# Shaping a nanobody against Helicobacter acylphosphatase

Target, Helicobacter acylphosphatase: MIKTLKIKVTGKVQGVGYRKFSKAKADALKITGWSKNLSDGSVEIYAQGDGVHLENFLSLLKTGPIKAQVEDVKFETIADQNFSHFEILE

Starting nanobody (numbered sequentially, like the target): QVQLQESGGGLVQAGGSLRLSCTTSGFTRGISYMSWFRQAPGEEREFVGRIGPFLGTTRYADSVKGRFTISRDNAKNTFYLQMNSLKTEDTAVYYCAAYDIISRRYYWGQGTQVTVSS

Predicted structure:
């Protein structure tokens, strides 16, 4: 079943390769959407894909790349959107 | 230390129901899916079903789909396997397992015996 999640990742998560990490994992899991640094220091992610793959994606986001210190991963299910691929937004 | 303990196994007649519990502790950050497996004598360990830690997404083996339901109670650190419409071929030792996505390995409980009599 396809779902779309709005995700907020807090902690030491900017400047540590987090968005590149998120794209690599999303591509491997056939997840579309985007990841973006927010001005409050968090990373915002929109992720659309199969529910099983999204479970794996959230687990990976909780760990983050080696240099990250992930404090929390919050998410909510939102209405499906039209994404063709997963991209890093500036 | 990651620990998993199954309970609730026993003897039940075909067509009956049984609920297994898996109490957990010591989980690391990498722990993700919680799974149930089973093993009958002389056979390989067989996947039964799993539940995700975030969305509660479930997946079941075809042999149990529609009869078995996995659920969780985070307040009690407990996962359940509700088994309905039991058949003699469901007789096995049932194992709770936790998958660590970082180390890419399973942690296993000791198992609980389920015996379905005709």
């Amino acid at each position: 079943m396809i779902k779309t999640l709005k995700i907020k990742v807090t902690g030491k998560v900017q400047g540590v390769g987090y968005r590149k990490f998120s794209k690599a994992k999303a591509d491997a899991l056939k997840i579309t959407g985007w990841s973006k640094n927010l001005s409050d220091g968090s990373v915002e992610i929109y992720a659309q894909g199969d529910g099983v793959h999204l479970e794996n994606f959230l687990s990976l986001l909780k760990t983050g790349p080696i240099k990250a210190q992930v404090e929390d991963v919050k998410f909510e299910t939102i209405a499906d959107q039209n994404f063709s691929h997963f991209e890093i937004l500036e | 230390q990651v620990q998993l303990q199954e309970s609730g196994g026993g003897l039940v007649q075909a067509g009956g129901s049984l609920r297994l519990s898996c109490t957990t502790s010591g989980f690391t950050r990498g722990i993700s899916y919680m799974s149930w497996f089973r093993q009958a004598p002389g056979e390989e360990r067989e996947f039964v079903g799993r539940i995700g830690p975030f969305l509660g997404t479930t997946r079941y083996a075809d042999s149990v789909k529609g009869r078995f339901t996995i659920s969780r109670d985070n307040a009690k650190n407990t996962f359940y396997l509700q088994m309905n419409s039991l058949k003699t071929e469901d007789t096995a030792v049932y194992y709770c397992a936790a998958y660590d996505i970082i180390s890419r390995r399973y942690y296993w409980g000791q198992g609980t015996q389920v015996t379905v009599s005709s």

All structures and outcomes here are computed, so each verdict reflects a predicted interface score and not a measured affinity.

## Step 1: Gly52Ala

Problem: Gly52, in the binder's CDR2 loop, only grazes target Glu55. What does adding a methyl group with Gly52Ala do?

Solution: The variant is about level by the score, so the starting design remains the current lead. Ala52 rests against target Glu55, but binder Arg29 and Tyr33 lose their hydrogen bonds to the target backbone. The gains and losses may cancel.

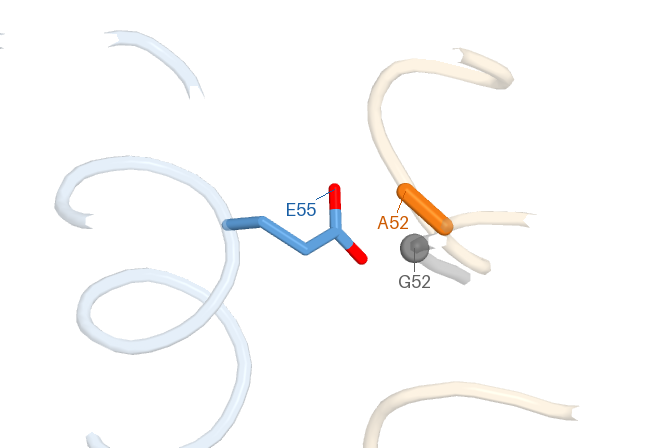
Gly52Ala beside target Glu55, with the old side chain gray, the new one orange and target residues blue. The close-ups each come from a single predicted structure, whose polar contacts are dashed; the description keeps to bonds found in a majority of the models.

## Step 2: Tyr33Phe

Problem: Binder Tyr33, in CDR1, lies against target Val52 and Glu55 and hydrogen-bonds to the Val52 backbone. How does Tyr33Phe, which removes the hydroxyl, fare?

Solution: It is far superior by the score and becomes the current lead. Phe33 keeps both packing partners, the backbone of binder Ile31 gains a hydrogen bond to target Ser59, and binder Phe54 settles against Glu55. The ring probably sits more comfortably without a polar tip to accommodate.

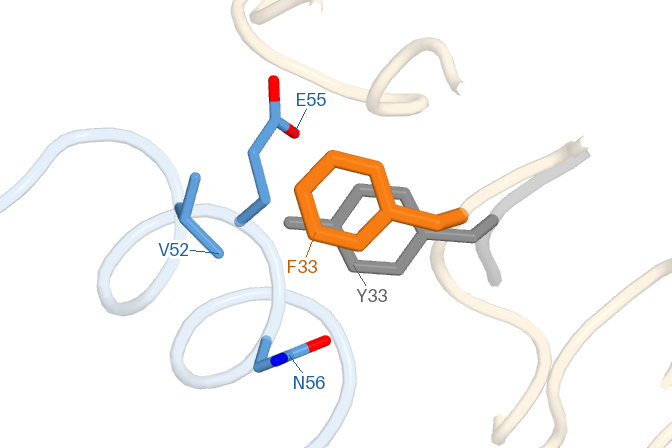
Tyr33Phe with target Val52, Glu55 and Asn56.

## Step 3: Thr57His

Problem: In CDR2, binder Thr57 touches target Val52 and Glu55, hydrogen-bonding to the latter through both backbone and side chain. What follows from Thr57His?

Solution: By the score, this swap is inferior and is dropped. His57 only brushes target Gly51 and Glu55. Threonine's short hydroxyl-bearing side chain seems to meet the glutamate in a way the larger ring cannot.

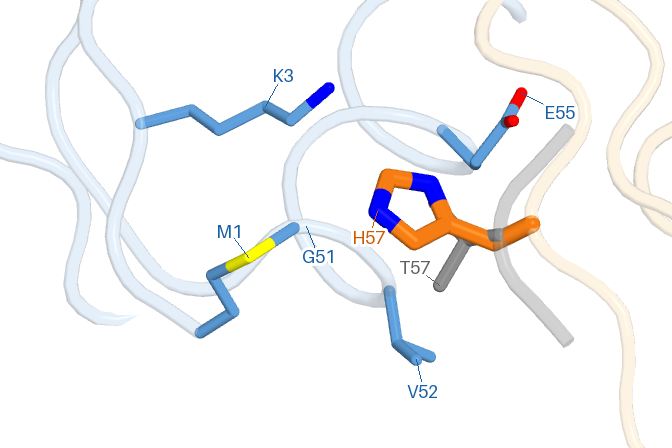
Thr57His with target Lys3, Gly51, Val52 and Glu55.

## Step 4: Phe54Asp

Problem: Binder Phe54, in CDR2, nestles among target Glu55, Leu58, Ser59, Lys62 and Phe75, with a backbone hydrogen bond to Glu55. How does a negative charge, Phe54Asp, do here?

Solution: The result is far inferior by the score, and Phe54 stays. Asp54 forms a salt bridge with target Lys62 and still reaches Leu58 and Phe75, but it lies close to the likewise negative Glu55. Repulsion and lost hydrophobic surface probably outweigh the new ion pair.

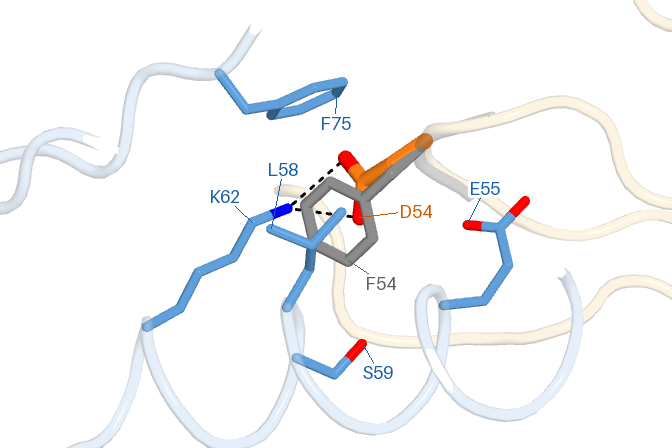
Phe54Asp with target Glu55, Leu58, Ser59, Lys62 and Phe75.

## Step 5: Arg50Pro

Problem: Binder Arg50, in CDR2, makes only glancing contact with target Val52. Does Arg50Pro change anything?

Solution: The two designs are comparable by the score, so the current lead stands. Pro50 has no consistent target partner, while binder Arg59 gains a salt bridge to target Asp50 and some contacts elsewhere fade. Arg50 appears to contribute little directly.

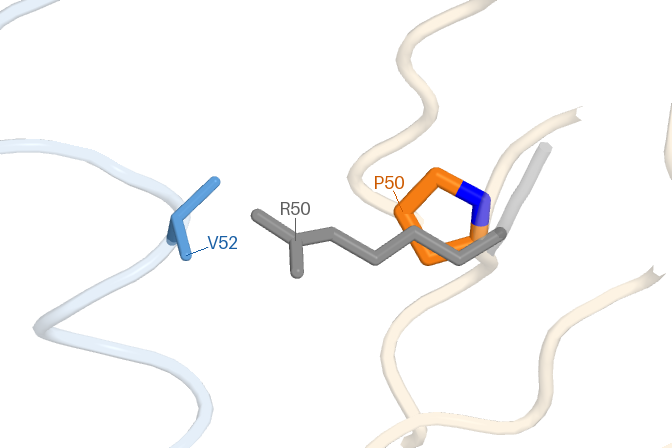
Arg50Pro with target Val52.

## Step 6: Ser32Gly

Problem: Binder Ser32, in CDR1, hydrogen-bonds to target Asn56. What happens when Ser32Gly removes its side chain?

Solution: The score hardly moves, and Ser32 is retained. Gly32 loses the bond and just skims target Ser59. That bond may be worth little overall, as is common when water can take a partner's place.

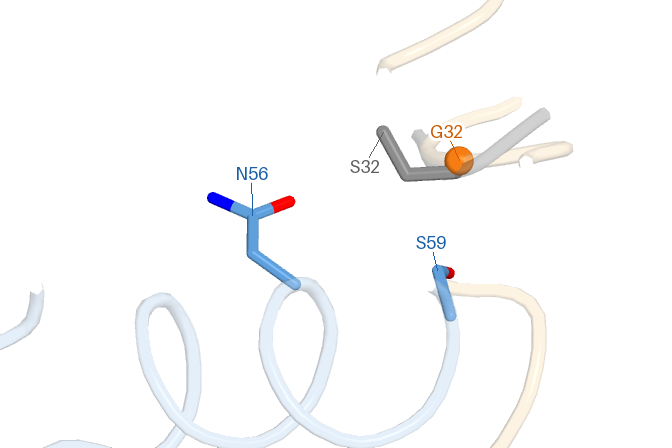
Ser32Gly with target Asn56 and Ser59.

## Step 7: Ile31His

Problem: Binder Ile31, in CDR1, meets the target through a backbone hydrogen bond to Ser59. How does the polar ring of Ile31His compare?

Solution: It proves far inferior by the score and is set aside. His31 hydrogen-bonds to target Ser59 and leans on Lys62, but binder Arg29 and Ser32 lose their hydrogen bonds to the target. Isoleucine may help shape the loop, a role that new contacts would not replace.

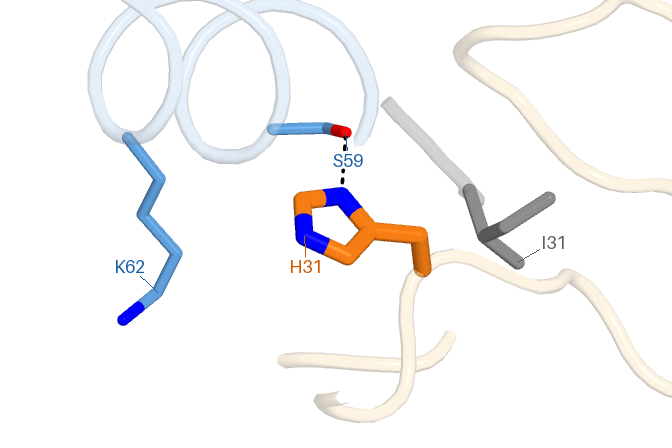
Ile31His with target Ser59 and Lys62.

## Step 8: Arg29Pro

Problem: Binder Arg29, in CDR1, hydrogen-bonds to the backbones of target Lys62 and Val70 and touches Thr63. What is the effect of Arg29Pro?

Solution: Superior by the score, this variant becomes the current lead, carrying Phe33 with it. Pro29 gives up those bonds and fits against target Lys62 and Thr63. Proline restricts the backbone, so it may steady the loop while offering a compact nonpolar surface.

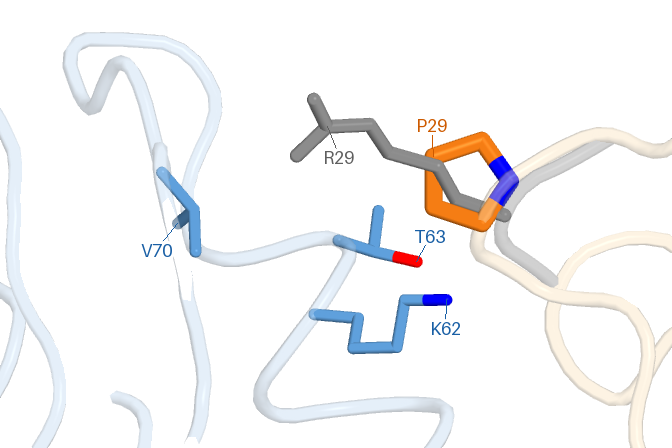
Arg29Pro with target Lys62, Thr63 and Val70.

## Step 9: Leu55Trp

Problem: Binder Leu55, in CDR2, sits against target Leu5, Glu55 and Phe75, and its backbone hydrogen-bonds to Glu55. How does a larger hydrophobic group, Leu55Trp, fare?

Solution: The swap is far inferior by the score, so Leu55 remains. The prediction cannot place the binder reliably, leaving no new contacts to interpret. Tryptophan may simply be too big for the space that leucine fills.

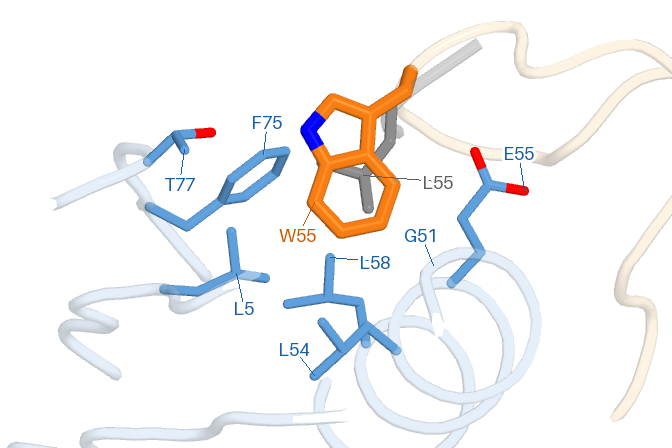
Leu55Trp with target Leu5, Leu54, Glu55, Leu58 and Phe75.

## Step 10: Gly30Tyr and Phe54Ala

Problem: Binder Gly30, in CDR1, lightly contacts target Ser59 and Thr63, while binder Phe54 spans target Glu55, Leu58, Ser59, Lys62 and Phe75. What do Gly30Tyr and Phe54Ala do together?

Solution: The pair is far inferior by the score, and neither swap is kept. Tyr30 reaches target Thr63, which binder Pro29 and Ile102 no longer touch. Ala54 keeps its backbone bond to Glu55, but its packing shrinks to Phe75 alone. Losing the ring is a plausible cause, as with Phe54Asp, although this step cannot separate the swaps.

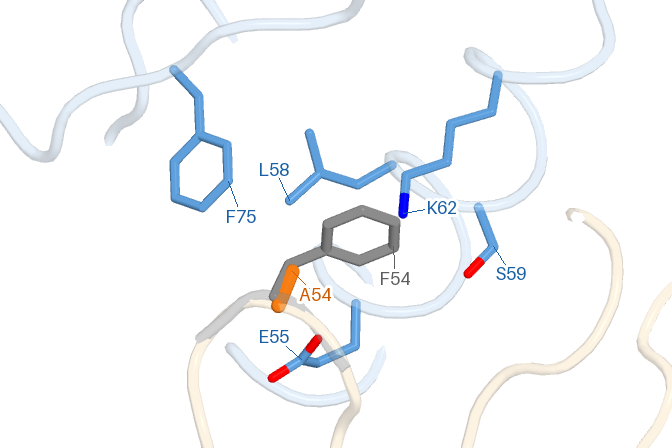
Phe54Ala with target Glu55, Leu58, Ser59, Lys62 and Phe75.

## Step 11: Phe33Arg and Ile101Phe

Problem: Binder Phe33 covers target Val52 and Glu55, and binder Ile101, in CDR3, lies against target Asn56 and Leu60. Where does combining Phe33Arg with Ile101Phe leave the design?

Solution: It ends up far inferior by the score, and the current lead holds. Phe101 keeps the same partners, whereas Arg33 finds no lasting contact, and binder Pro29, Pro53 and Thr57 each lose some packing. This suggests trouble at position 33, though a cost from Phe101 cannot be excluded.

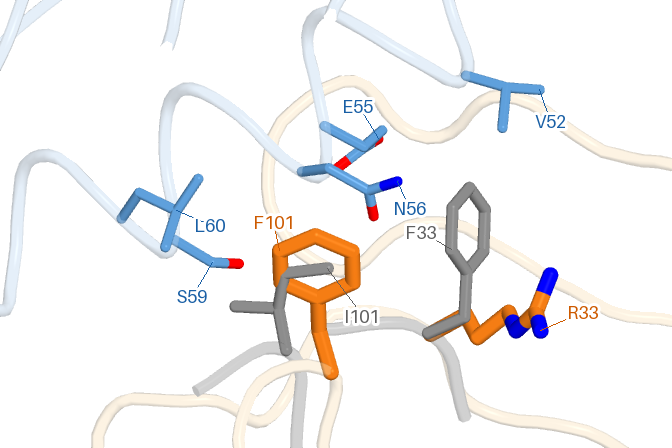
Phe33Arg and Ile101Phe with target Val52, Glu55, Asn56, Ser59 and Leu60.

## Step 12: Ile31Arg

Problem: Binder Ile31 still makes its backbone hydrogen bond to target Ser59. What does the long, positive side chain of Ile31Arg bring?

Solution: By the score it is far inferior, and it is not kept. Arg31 scarcely reaches Ser59, binder Pro29 comes away from target Lys62 and Thr63, and binder Ser32 loses its bond to Asn56. As with histidine, the losses spread along CDR1, which suggests a disturbed loop.

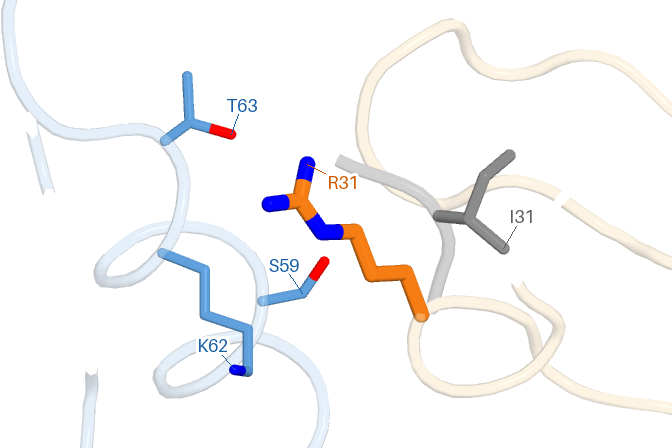
Ile31Arg with target Ser59, Lys62 and Thr63.

## Step 13: Phe33Ile

Problem: The ring of binder Phe33 rests on target Val52 and Glu55. How does Phe33Ile, still hydrophobic but branched, compare?

Solution: Isoleucine is far inferior by the score, so Phe33 stays. Ile33 touches target Glu55 but misses Val52, and binder Pro29 loses its packing on Lys62 and Thr63. The position seems to need the ring's reach and flat shape as well as its nonpolar character.

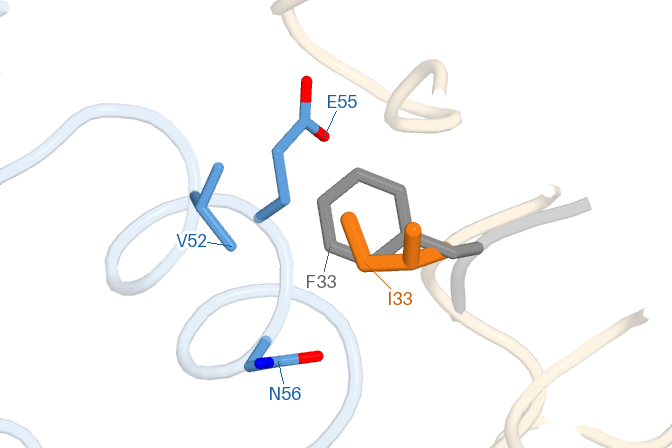
Phe33Ile with target Val52, Glu55 and Asn56.

## Step 14: Ile31Ser

Problem: Binder Ile31 bonds to target Ser59 through its backbone. What happens with a small polar side chain, Ile31Ser?

Solution: This variant is far inferior by the score and is discarded. Ser31 has no stable target contact, binder Pro29 loses its packing, and binder Ser32 loses its hydrogen bond. Since histidine, arginine and serine all fare badly, excess size alone is an unlikely explanation. Isoleucine's hydrophobic side chain probably supports CDR1 from within.

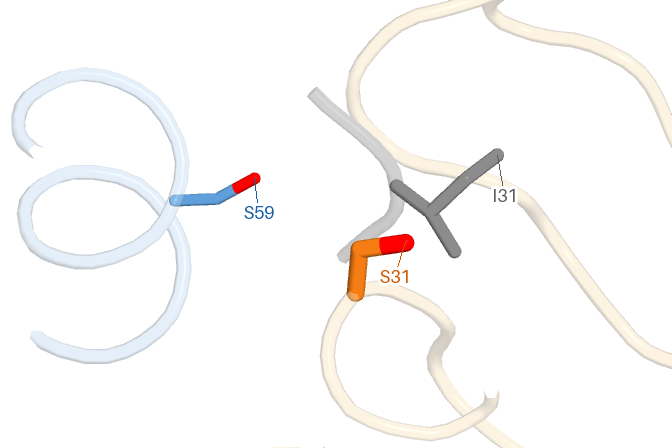
Ile31Ser with target Ser59.

## Step 15: Arg50Asp and Pro53Asn

Problem: In the binder's CDR2, Arg50 grazes target Val52 and Pro53 lies against target Glu55. What comes of Arg50Asp together with Pro53Asn?

Solution: The combination is superior by the score and becomes the current lead. Asp50 makes no regular target contact, while the Asn53 backbone hydrogen-bonds to Glu55. Binder Pro29 gains a backbone bond to target Ser59, and binder Leu55 reaches target Leu54. Proline lacks a backbone NH, so replacing it plausibly gives the glutamate another donor, but neither swap is tested alone.

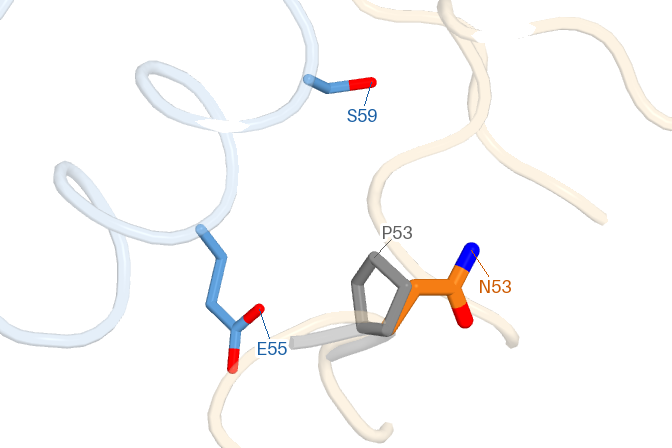
Pro53Asn with target Glu55 and Ser59.

## Step 16: Ser32Arg

Problem: Binder Ser32 now both hydrogen-bonds to target Asn56 and nestles against it. How does Ser32Arg fare?

Solution: It is far inferior by the score, and Ser32 remains. No dependable binding arrangement emerges, so contacts cannot explain the result. Given that glycine is tolerated in step 6, arginine's bulk or charge is the likelier problem than loss of the hydroxyl.

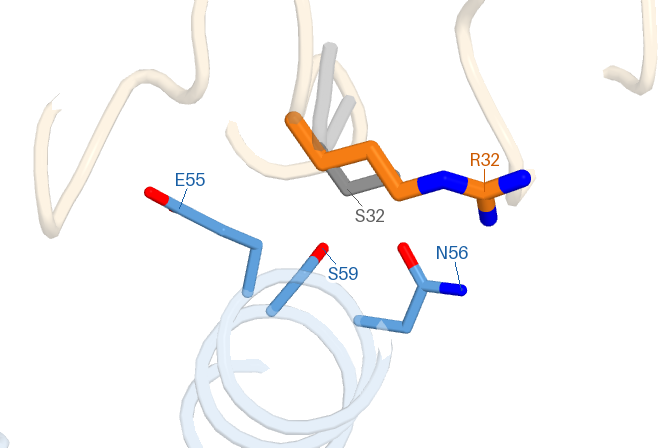
Ser32Arg with target Glu55, Asn56 and Ser59.

## What this target wants

The best design overall comes from step 15 and carries Arg29Pro, Tyr33Phe, Arg50Asp and Pro53Asn. It is far superior to the start by the score, and its interface is predicted with confidence.

Final nanobody: QVQLQESGGGLVQAGGSLRLSCTTSGFTPGISFMSWFRQAPGEEREFVGDIGNFLGTTRYADSVKGRFTISRDNAKNTFYLQMNSLKTEDTAVYYCAAYDIISRRYYWGQGTQVTVSS

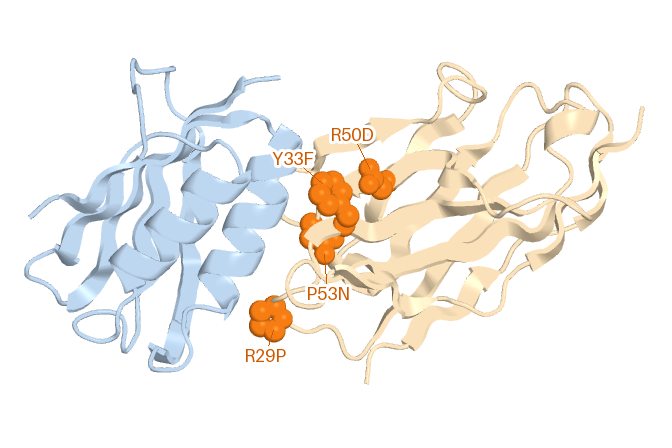
The final complex, with the target pale blue, the binder pale orange and side chains that differ from the start as orange spheres.

The predictions favor a CDR2 that surrounds target Glu55 with backbone hydrogen bonds from binder positions 53 to 57, with Thr57 adding its hydroxyl. Beside this polar anchor, binder Phe54 and Leu55 cover the hydrophobic patch formed by target Leu5, Leu54, Leu58 and Phe75. Binder Asp50 and Asn53 are favored as a pair.

In CDR1, the predictions favor proline at 29 against target Lys62 and Thr63, isoleucine at 31, a small residue at 32, and phenylalanine at 33 over target Val52. In CDR3, binder Ile101 and Ile102 add packing against target Asn56, Leu60 and Thr63, though no step isolates their preferences.

The binder changes to avoid, by these predictions, are a negative charge or loss of the ring at 54, tryptophan at 55, histidine at 57, polar or charged residues at 31, arginine at 32, and a hydroxyl-bearing or nonaromatic side chain at 33.